The starting design is an 86-residue helical minibinder, modelled against an HxlR family transcriptional regulator from Bacteroidota. All structures and binding outcomes here come from computation, and none has been measured.

Target sequence: MYERKLPVETECGLHLFMEVLNGKWKIKLIWCIHCGINRPGELRRKIPKASRRLLDTQLTQLVEHGILSKTSFDQKPLKVEYKLTRLGESLIPVIESTAKWGEANRSILEPLFSPV

Starting binder: SSEMLEYLMYGLDEVDSHIDDPEADKAWSAAYAALETVEKTGEGPQELVSALENYVAVVERKGDKDARAAAKDLKDLVKKYKRELQ

This is the structural model for those sequences.
Amino acid sequence: MYERKLPVETECGLHLFMEVLNGKWKIKLIWCIHCGINRPGELRRKIPKASRRLLDTQLTQLVEHGILSKTSFDQKPLKVEYKLTRLGESLIPVIESTAKWGEANRSILEPLFSPV
Amino acid sequence: SSEMLEYLMYGLDEVDSHIDDPEADKAWSAAYAALETVEKTGEGPQELVSALENYVAVVERKGDKDARAAAKDLKDLVKKYKRELQ
């Protein structure tokens, strides 16, 4: 790799990871779908703080990035389901590791976000 | 039946995809919660019907052409569900 600075920093796998998961609800959406919560209404019920529009945007981005697949069944009413792709499934151990880090450091982290 | 509850759930999802309105959101959440109660406990099918009918009415007032078309399909499912309860 030559030293010239790229417009987007793509030499590090961390940057690629951040580009894929850049979105407030993306990790929670992936986790919900991993747990079998795969219909749009169910996902919205699990993440009530997020607007429907924001969830739809982030689900669409996860599909565009190849993390999720979306199936629309030709029936009435229209049946829509999300599933993890093989690439999406490979993120589960990574997400689990980040959750373990958060739990291991709860006593340090939680006071930072609690009012005093 | 459990199959009918599944169709109602998909119907709620489809209408929800066509409307972005605070009153519709509240009615949708109430209908979905009532559906979950019937699914888990078997209790409250008349409360579910009332919540679904209220949601349809809100969408008929607040929705555009696409939302109202989806609401009509949901309304037909609700009529079928009501007949099953007799």
């Amino acid at each position: 790799m030559y030293e010239r600075k790229l417009p987007v920093e793509t030499e590090c796998g961390l940057h690629l990871f951040m580009e894929v998961l850049n979105g407030k609800w993306k990790i929670k959406l992936i986790w919900c779908i991993h747990c079998g919560i795969n219909r749009p209404g169910e996902l919205r019920r699990k993440i009530p703080k997020a607007s429907r529009r924001l969830l739809d945007t982030q689900l669409t981005q996860l599909v565009e990035h190849g993390i999720l697949s979306k199936t629309s069944f030709d029936q009435k009413p229209l049946k829509v389901e999300y599933k993890l792709t093989r690439l999406g499934e490979s993120l589960i151990p990574v997400i689990e590791s980040t959750a373990k880090w958060g739990e291991a450091n709860r006593s340090i982290l939680e006071p930072l976000f609690s009012p005093v | 039946s459990s199959e009918m509850l599944e169709y109602l759930m998909y119907g709620l999802d489809e209408v929800d995809s066509h409307i972005d309105d605070p009153e519709a959101d509240k009615a949708w959440s109430a209908a979905y919660a009532a559906l979950e109660t019937v699914e888990k406990t078997g209790e409250g099918p008349q409360e579910l019907v009332s919540a679904l009918e209220n949601y349809v009415a809100v969408v008929e007032r607040k929705g555009d052409k696409d939302a109202r078309a989806a609401a009509k399909d949901l309304k037909d499912l609700v009529k079928k569900y009501k007949r099953e309860l007799q």

The binder sits on a positively charged surface. Its first helix runs past the target's Arg39, Gly41 and the stretch from Pro77 to Lys79, then reaches Arg44 and Arg52. Its second helix lies over the target's Gly41, Arg44 and Arg45, while its fourth meets Lys76 and Pro77. Each mutant carries one or more binder substitutions and is built on, and compared with, the running best.

Problem: What happens when I19Y and L77M are made together?

Solution: The pair is predicted to be harmful. In the binder, the loop residue Ile19 hydrogen-bonds through its backbone to target Arg52, and Leu77 in the fourth helix rests on target Pro77. The mutant cannot be placed reliably, so neither substitution can be singled out.

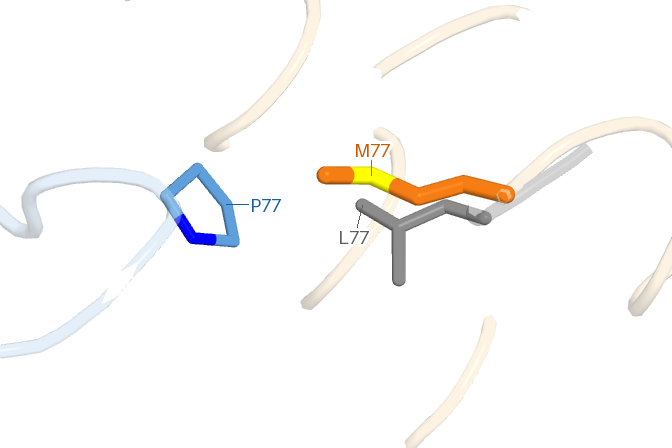
L77M beside target Pro77, with the old side chain gray, the new one orange and the target's residues blue. Each close-up shows one of several predicted models, with close polar atoms joined by dashes; the text follows the consensus of the predictions, so the two can differ.

Problem: How does D13P, in the first helix, affect the design?

Solution: It is predicted to be very harmful. Binder Asp13 hydrogen-bonds to the backbone of target Gly41. Proline cannot offer that side-chain bond and tends to distort helices, either of which could explain why no dependable complex emerges.

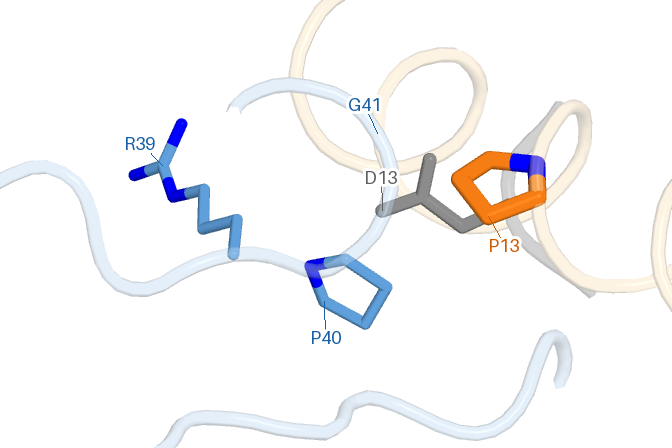
D13P with target Arg39, Pro40 and Gly41.

Problem: What does S29D do in the second helix?

Solution: This substitution is predicted to be harmful. Binder Ser29 only grazes target Arg45. An acid might seem a natural partner for arginine, yet the mutant's position becomes uncertain, and the contacts do not say why.

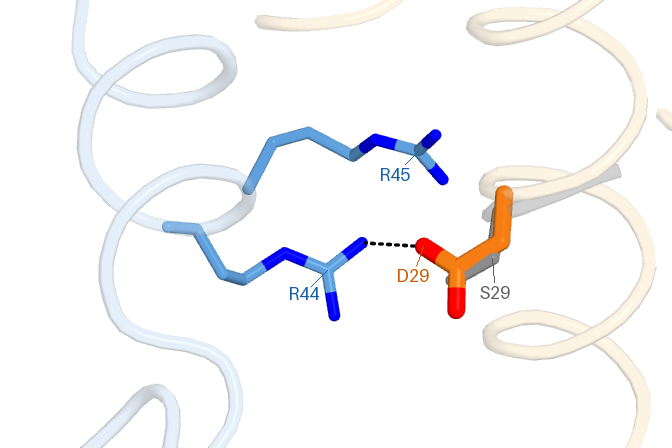
S29D near target Arg44 and Arg45.

Problem: How does a mutant carrying Y10N and L77E fare?

Solution: The combination is predicted to be helpful and becomes the running best. In the first helix, Asn10 keeps the tyrosine's hydrogen bond to target Arg39 and its packing on Pro77 and Lys79, while binder Glu77 still rests on target Pro77. Binder Glu6 gains a salt bridge to target Lys79, and Met9 now touches target Glu42. A compact polar residue and an extra acid may suit this basic surface, but their shares cannot be separated.

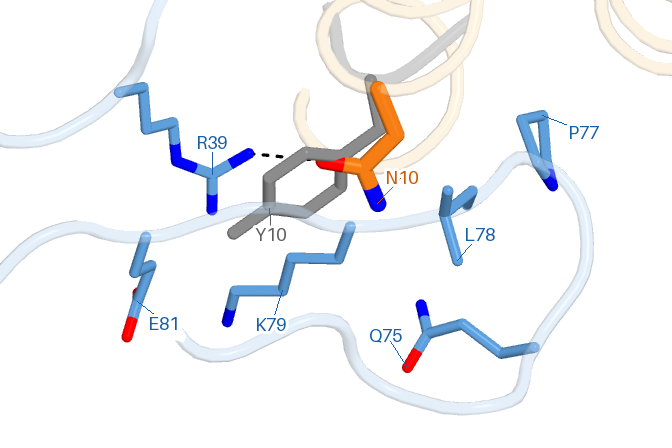
Y10N among target Arg39, Pro77, Leu78 and Lys79.

Problem: What follows from D16F in the first helix?

Solution: The substitution is predicted to be strongly harmful. Binder Asp16 forms a salt bridge with target Arg44 and a backbone hydrogen bond to Arg52. With phenylalanine there is no trustworthy placement, probably because a bulky, uncharged ring cannot replace that charge pairing.

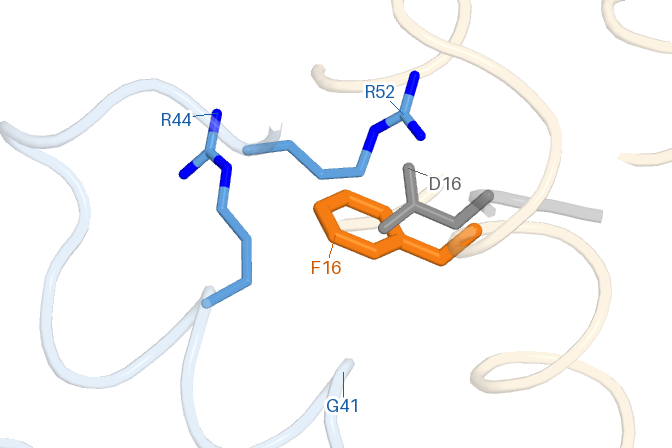
D16F with target Gly41, Arg44 and Arg52.

Problem: What is the effect of E14Q, also in the first helix?

Solution: E14Q is predicted to be helpful and is carried forward. Gln14 retains the glutamate's hydrogen bond to the backbone of target Leu78 and now packs against that residue too. Binder Asn10 gains a bond to the backbone of target Pro77, and Asp73 packs on target Lys76, although Asp20 loses its salt bridge to target Arg53. A neutral amide of the same length plausibly sits more comfortably beside leucine.

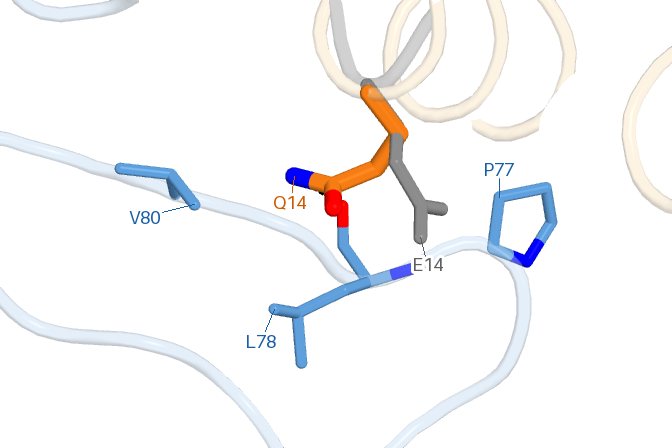
E14Q with target Pro77, Leu78 and Val80.

Problem: What comes of combining Y7V with D25N?

Solution: Together they are predicted to be very harmful. Binder Tyr7, in the first helix, brushes target Gln75, Lys76 and Pro77, while Asp25, in the second, forms a salt bridge with target Arg44. The mutant has no reliable arrangement. The lost charge is a reasonable suspect, but the smaller valine may also matter.

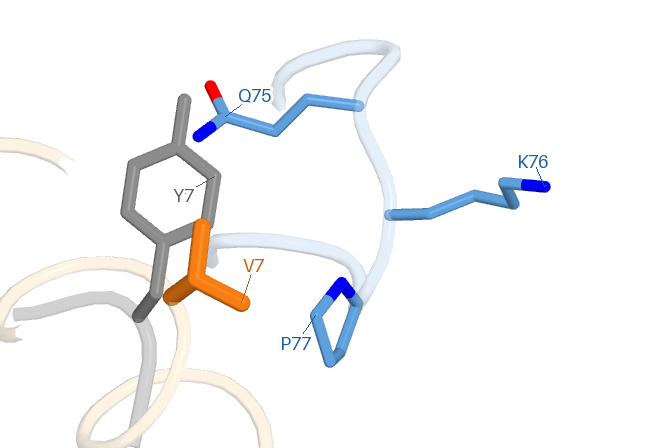
Y7V near target Gln75, Lys76 and Pro77.

Problem: How do Q14F and I19D change the picture?

Solution: This mutant is predicted to be severely harmful to binding. Phenylalanine lacks the amide that binder Gln14 offers the backbone of target Leu78, and Asp19 replaces an isoleucine that now only skims target Arg52. The complex is too uncertain to show which matters more.

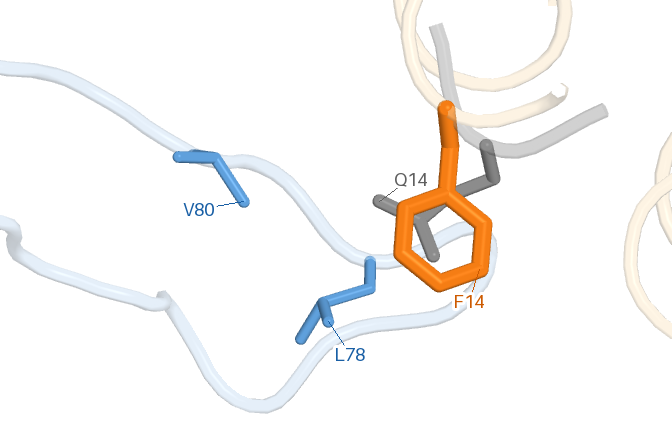
Q14F beside target Leu78 and Val80.

Problem: What about Q14D together with I19F?

Solution: These substitutions are predicted to be very harmful. Binder Asp14 still packs on target Leu78 but loses the hydrogen bond, perhaps because it is shorter. Phe19 makes a backbone bond to target Arg52, yet Asn10 loses its bond to the target's Pro77 backbone and its packing on Leu78, and Glu6 stops packing on target Lys79. The first helix appears to loosen, though either substitution could be responsible.

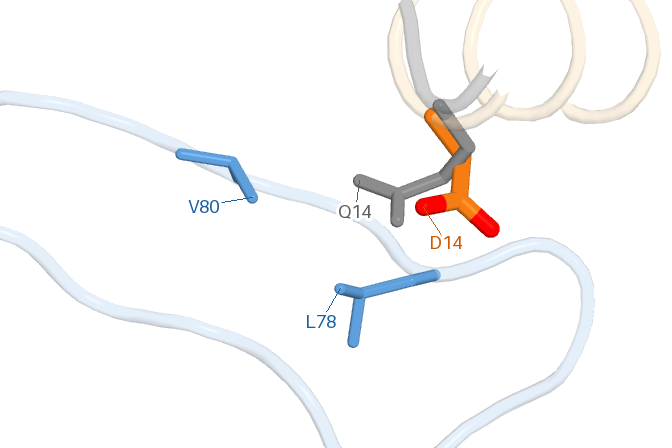
Q14D beside target Leu78 and Val80.

Problem: What happens if I19Y is paired with E77D?

Solution: The pairing is predicted to be highly harmful, and no credible placement is found. Tyrosine adds bulk to the binder loop near target Arg52, while aspartate shortens the side chain resting on target Pro77. Every mutant replacing Ile19 has fared worse, but always with another substitution present.

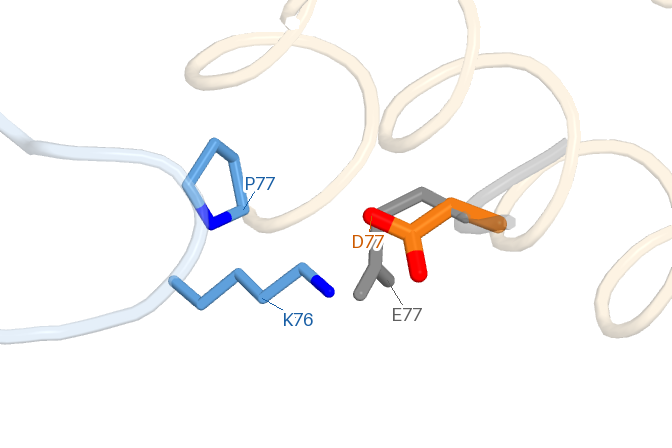
E77D near target Lys76 and Pro77.

Problem: How does the design respond to N10W and D16Q?

Solution: The double substitution is predicted to be very harmful. Binder Asn10 hydrogen-bonds to target Arg39 and the Pro77 backbone, and Asp16 pairs with target Arg44. Tryptophan may crowd the first site, and glutamine removes the charge at the second. With the mutant's placement in doubt, both explanations remain open.

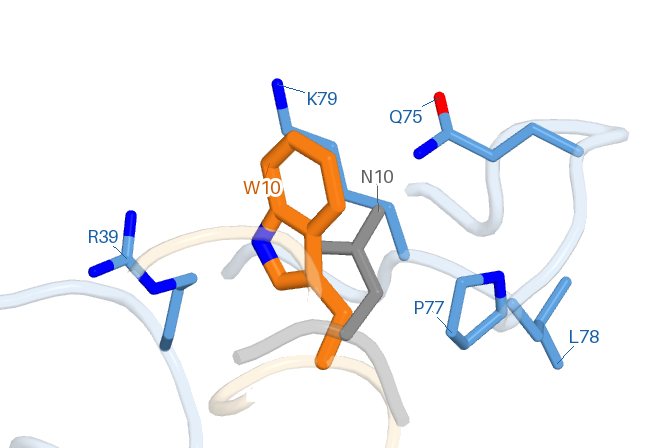
N10W among target Arg39, Pro77, Leu78 and Lys79.

Problem: What does W28D do in the second helix?

Solution: It is predicted to be strongly harmful. Binder Trp28 lies across target Gly41, Arg44 and Arg45. A broad ring can cover both the space left by glycine and the long arginine side chains. Aspartate cannot, which may be why the binder finds no settled position.

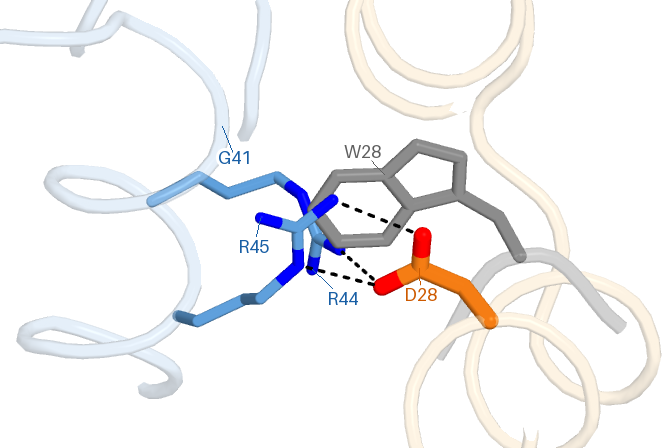
W28D with target Gly41, Arg44 and Arg45.

Problem: What is the result of A33L with E77Q?

Solution: The two together are predicted to be very harmful. In the second helix, Leu33 packs on target Arg45, which alanine scarcely reached, and binder Gln77 stays on target Pro77. However, Asn10 loses its bond to the target's Pro77 backbone and its packing on Leu78. Added bulk or lost charge may shift the first helix.

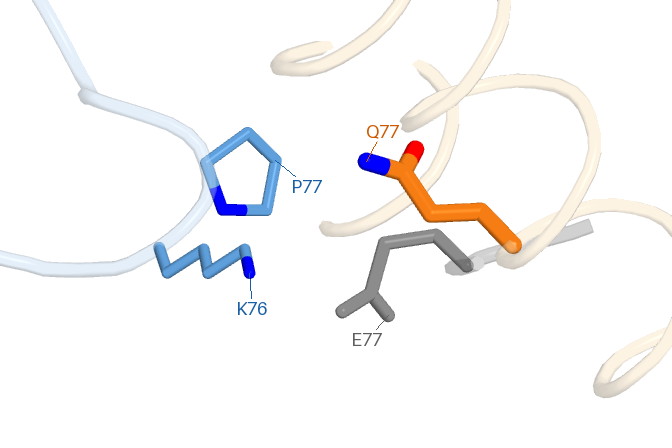
E77Q near target Lys76 and Pro77.

Problem: How does A33S fare on its own?

Solution: A33S is predicted to be harmful. Like alanine, binder Ser33 makes only glancing contact with target Arg45, so the contacts leave the result unexplained. Serine's weaker preference for helices is one possibility.

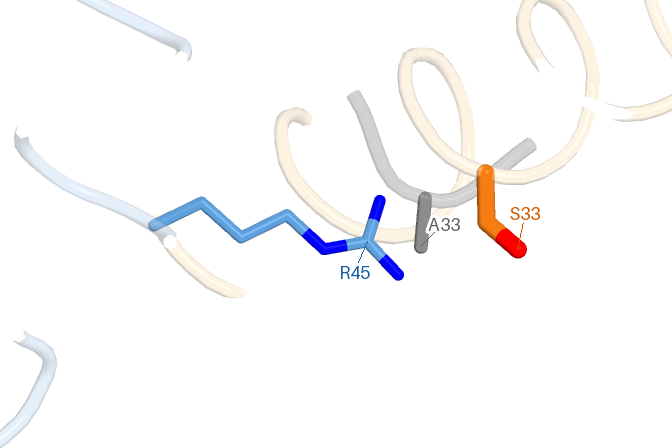
A33S near target Arg45.

Problem: What do M9K and A69S do together?

Solution: They are predicted to be helpful, and both enter the running best. In the first helix, Lys9 turns methionine's packing on target Glu42 into a salt bridge and still packs on target Arg39, despite their like charges. Ser69, in the fourth helix, has no steady target contact, just as alanine had none.

Binder Asp20 regains its salt bridge to target Arg53, and Glu36 packs on target Arg45. Meanwhile, Glu6 lets go of target Lys79, and Gln14 loses its bond to the target's Leu78 backbone. The new charge pair is an appealing explanation, but M9K is never tested alone.

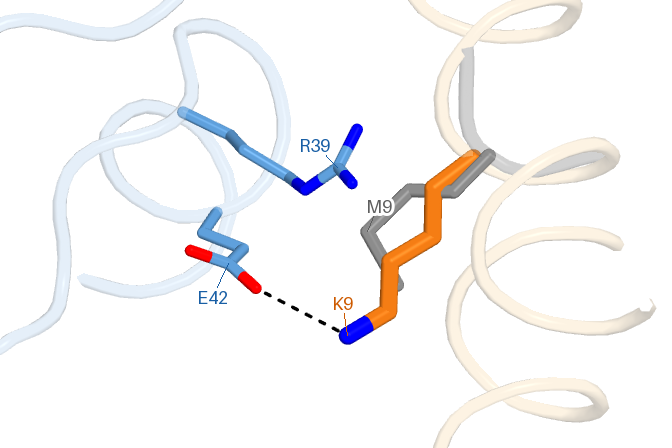
M9K with target Arg39 and Glu42.

Problem: What is the effect of V15A in the first helix?

Solution: It is predicted to be harmless, leaving the design about level. Neither valine nor alanine makes lasting contact with the target here, which probably explains the tolerance. The running best keeps Val15.

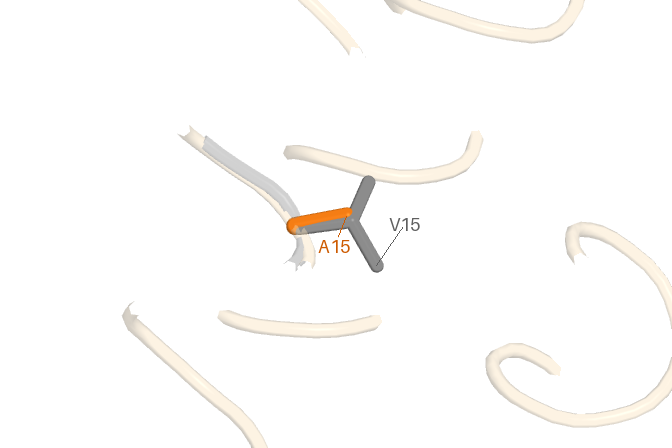
V15A, with no target residue close enough to be drawn.

Problem: What does the charge reversal D76K do in the fourth helix?

Solution: The reversal is predicted to be harmless, with no clear gain, and is not kept. Neither side chain engages the target steadily. Binder Gln14 recovers its bond to the backbone of target Leu78, so a restored hydrogen bond need not mean an improvement.

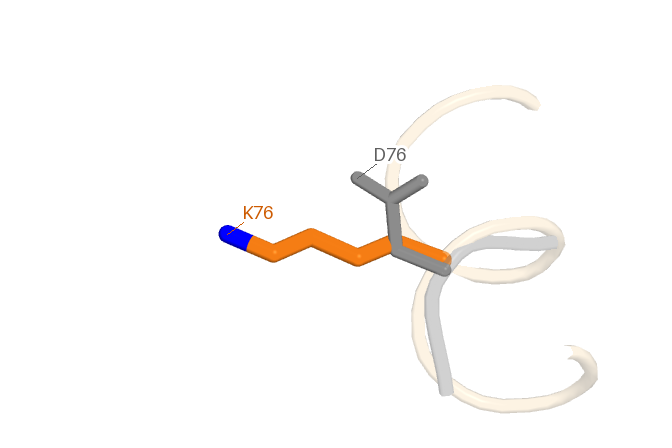
D76K, with no target residue near enough to be shown.

Problem: How does W28D behave now that the binder carries Lys9 and Ser69?

Solution: Again it is predicted to be very harmful. This time Asp28 forms salt bridges with target Arg44 and Arg45, and binder Asp13 gains one with target Arg39. But the ring's packing is gone, as are Lys9's bridge to target Glu42, Asn10's bond to the target's Pro77 backbone and Asp13's packing on target Pro40. Charge pairing apparently cannot replace the tryptophan's broad surface.

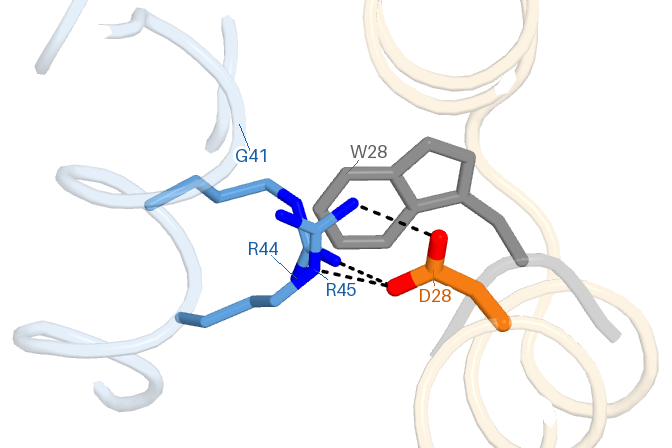
W28D in the binder carrying Lys9 and Ser69, with target Gly41, Arg44 and Arg45.

The overall best design carries M9K, Y10N, E14Q, A69S and L77E. It is predicted to bind far better than the start, with a confidently modelled interface.

Final binder: SSEMLEYLKNGLDQVDSHIDDPEADKAWSAAYAALETVEKTGEGPQELVSALENYVAVVERKGDKDARSAAKDLKDEVKKYKRELQ

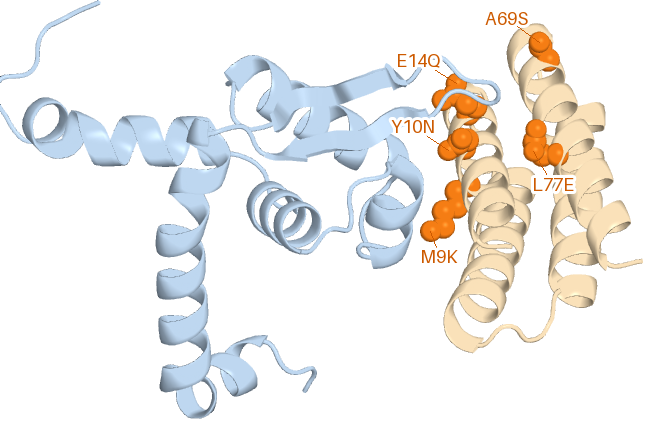
The whole final complex, with the target pale blue, the binder pale orange and the side chains that differ from the start as orange spheres.

For this target, the predictions favor an aromatic patch bordered by acids. Binder Trp28 and Tyr32 cover target Gly41 and Arg45, with Trp28 also reaching Arg44. Around them, Asp16 pairs with target Arg44 and Arg52, Asp25 with Arg44, Asp20 with Arg53 and Glu36 with Arg45, while Asp13 bonds to the Gly41 backbone. Single substitutions support keeping Trp28, Asp13 and Asp16; the others rest mainly on modelled contacts.

Along the target's Pro77 and Leu78, the predictions favor neutral amides: glutamine at binder position 14 and, less certainly, asparagine at 10. Lys9 facing target Glu42 and Glu77 against target Pro77 also belong to the favored design, though neither is tested alone, and Asp73 pairs with target Lys76. Positions 15 and 76 tolerate the changes tried.

The predictions argue against proline at binder position 13, a bulky ring at 16, serine at 33 and, tentatively, replacing Ile19. They also discourage adding acids simply because an arginine is near, since aspartate is predicted to be harmful at both 28 and 29.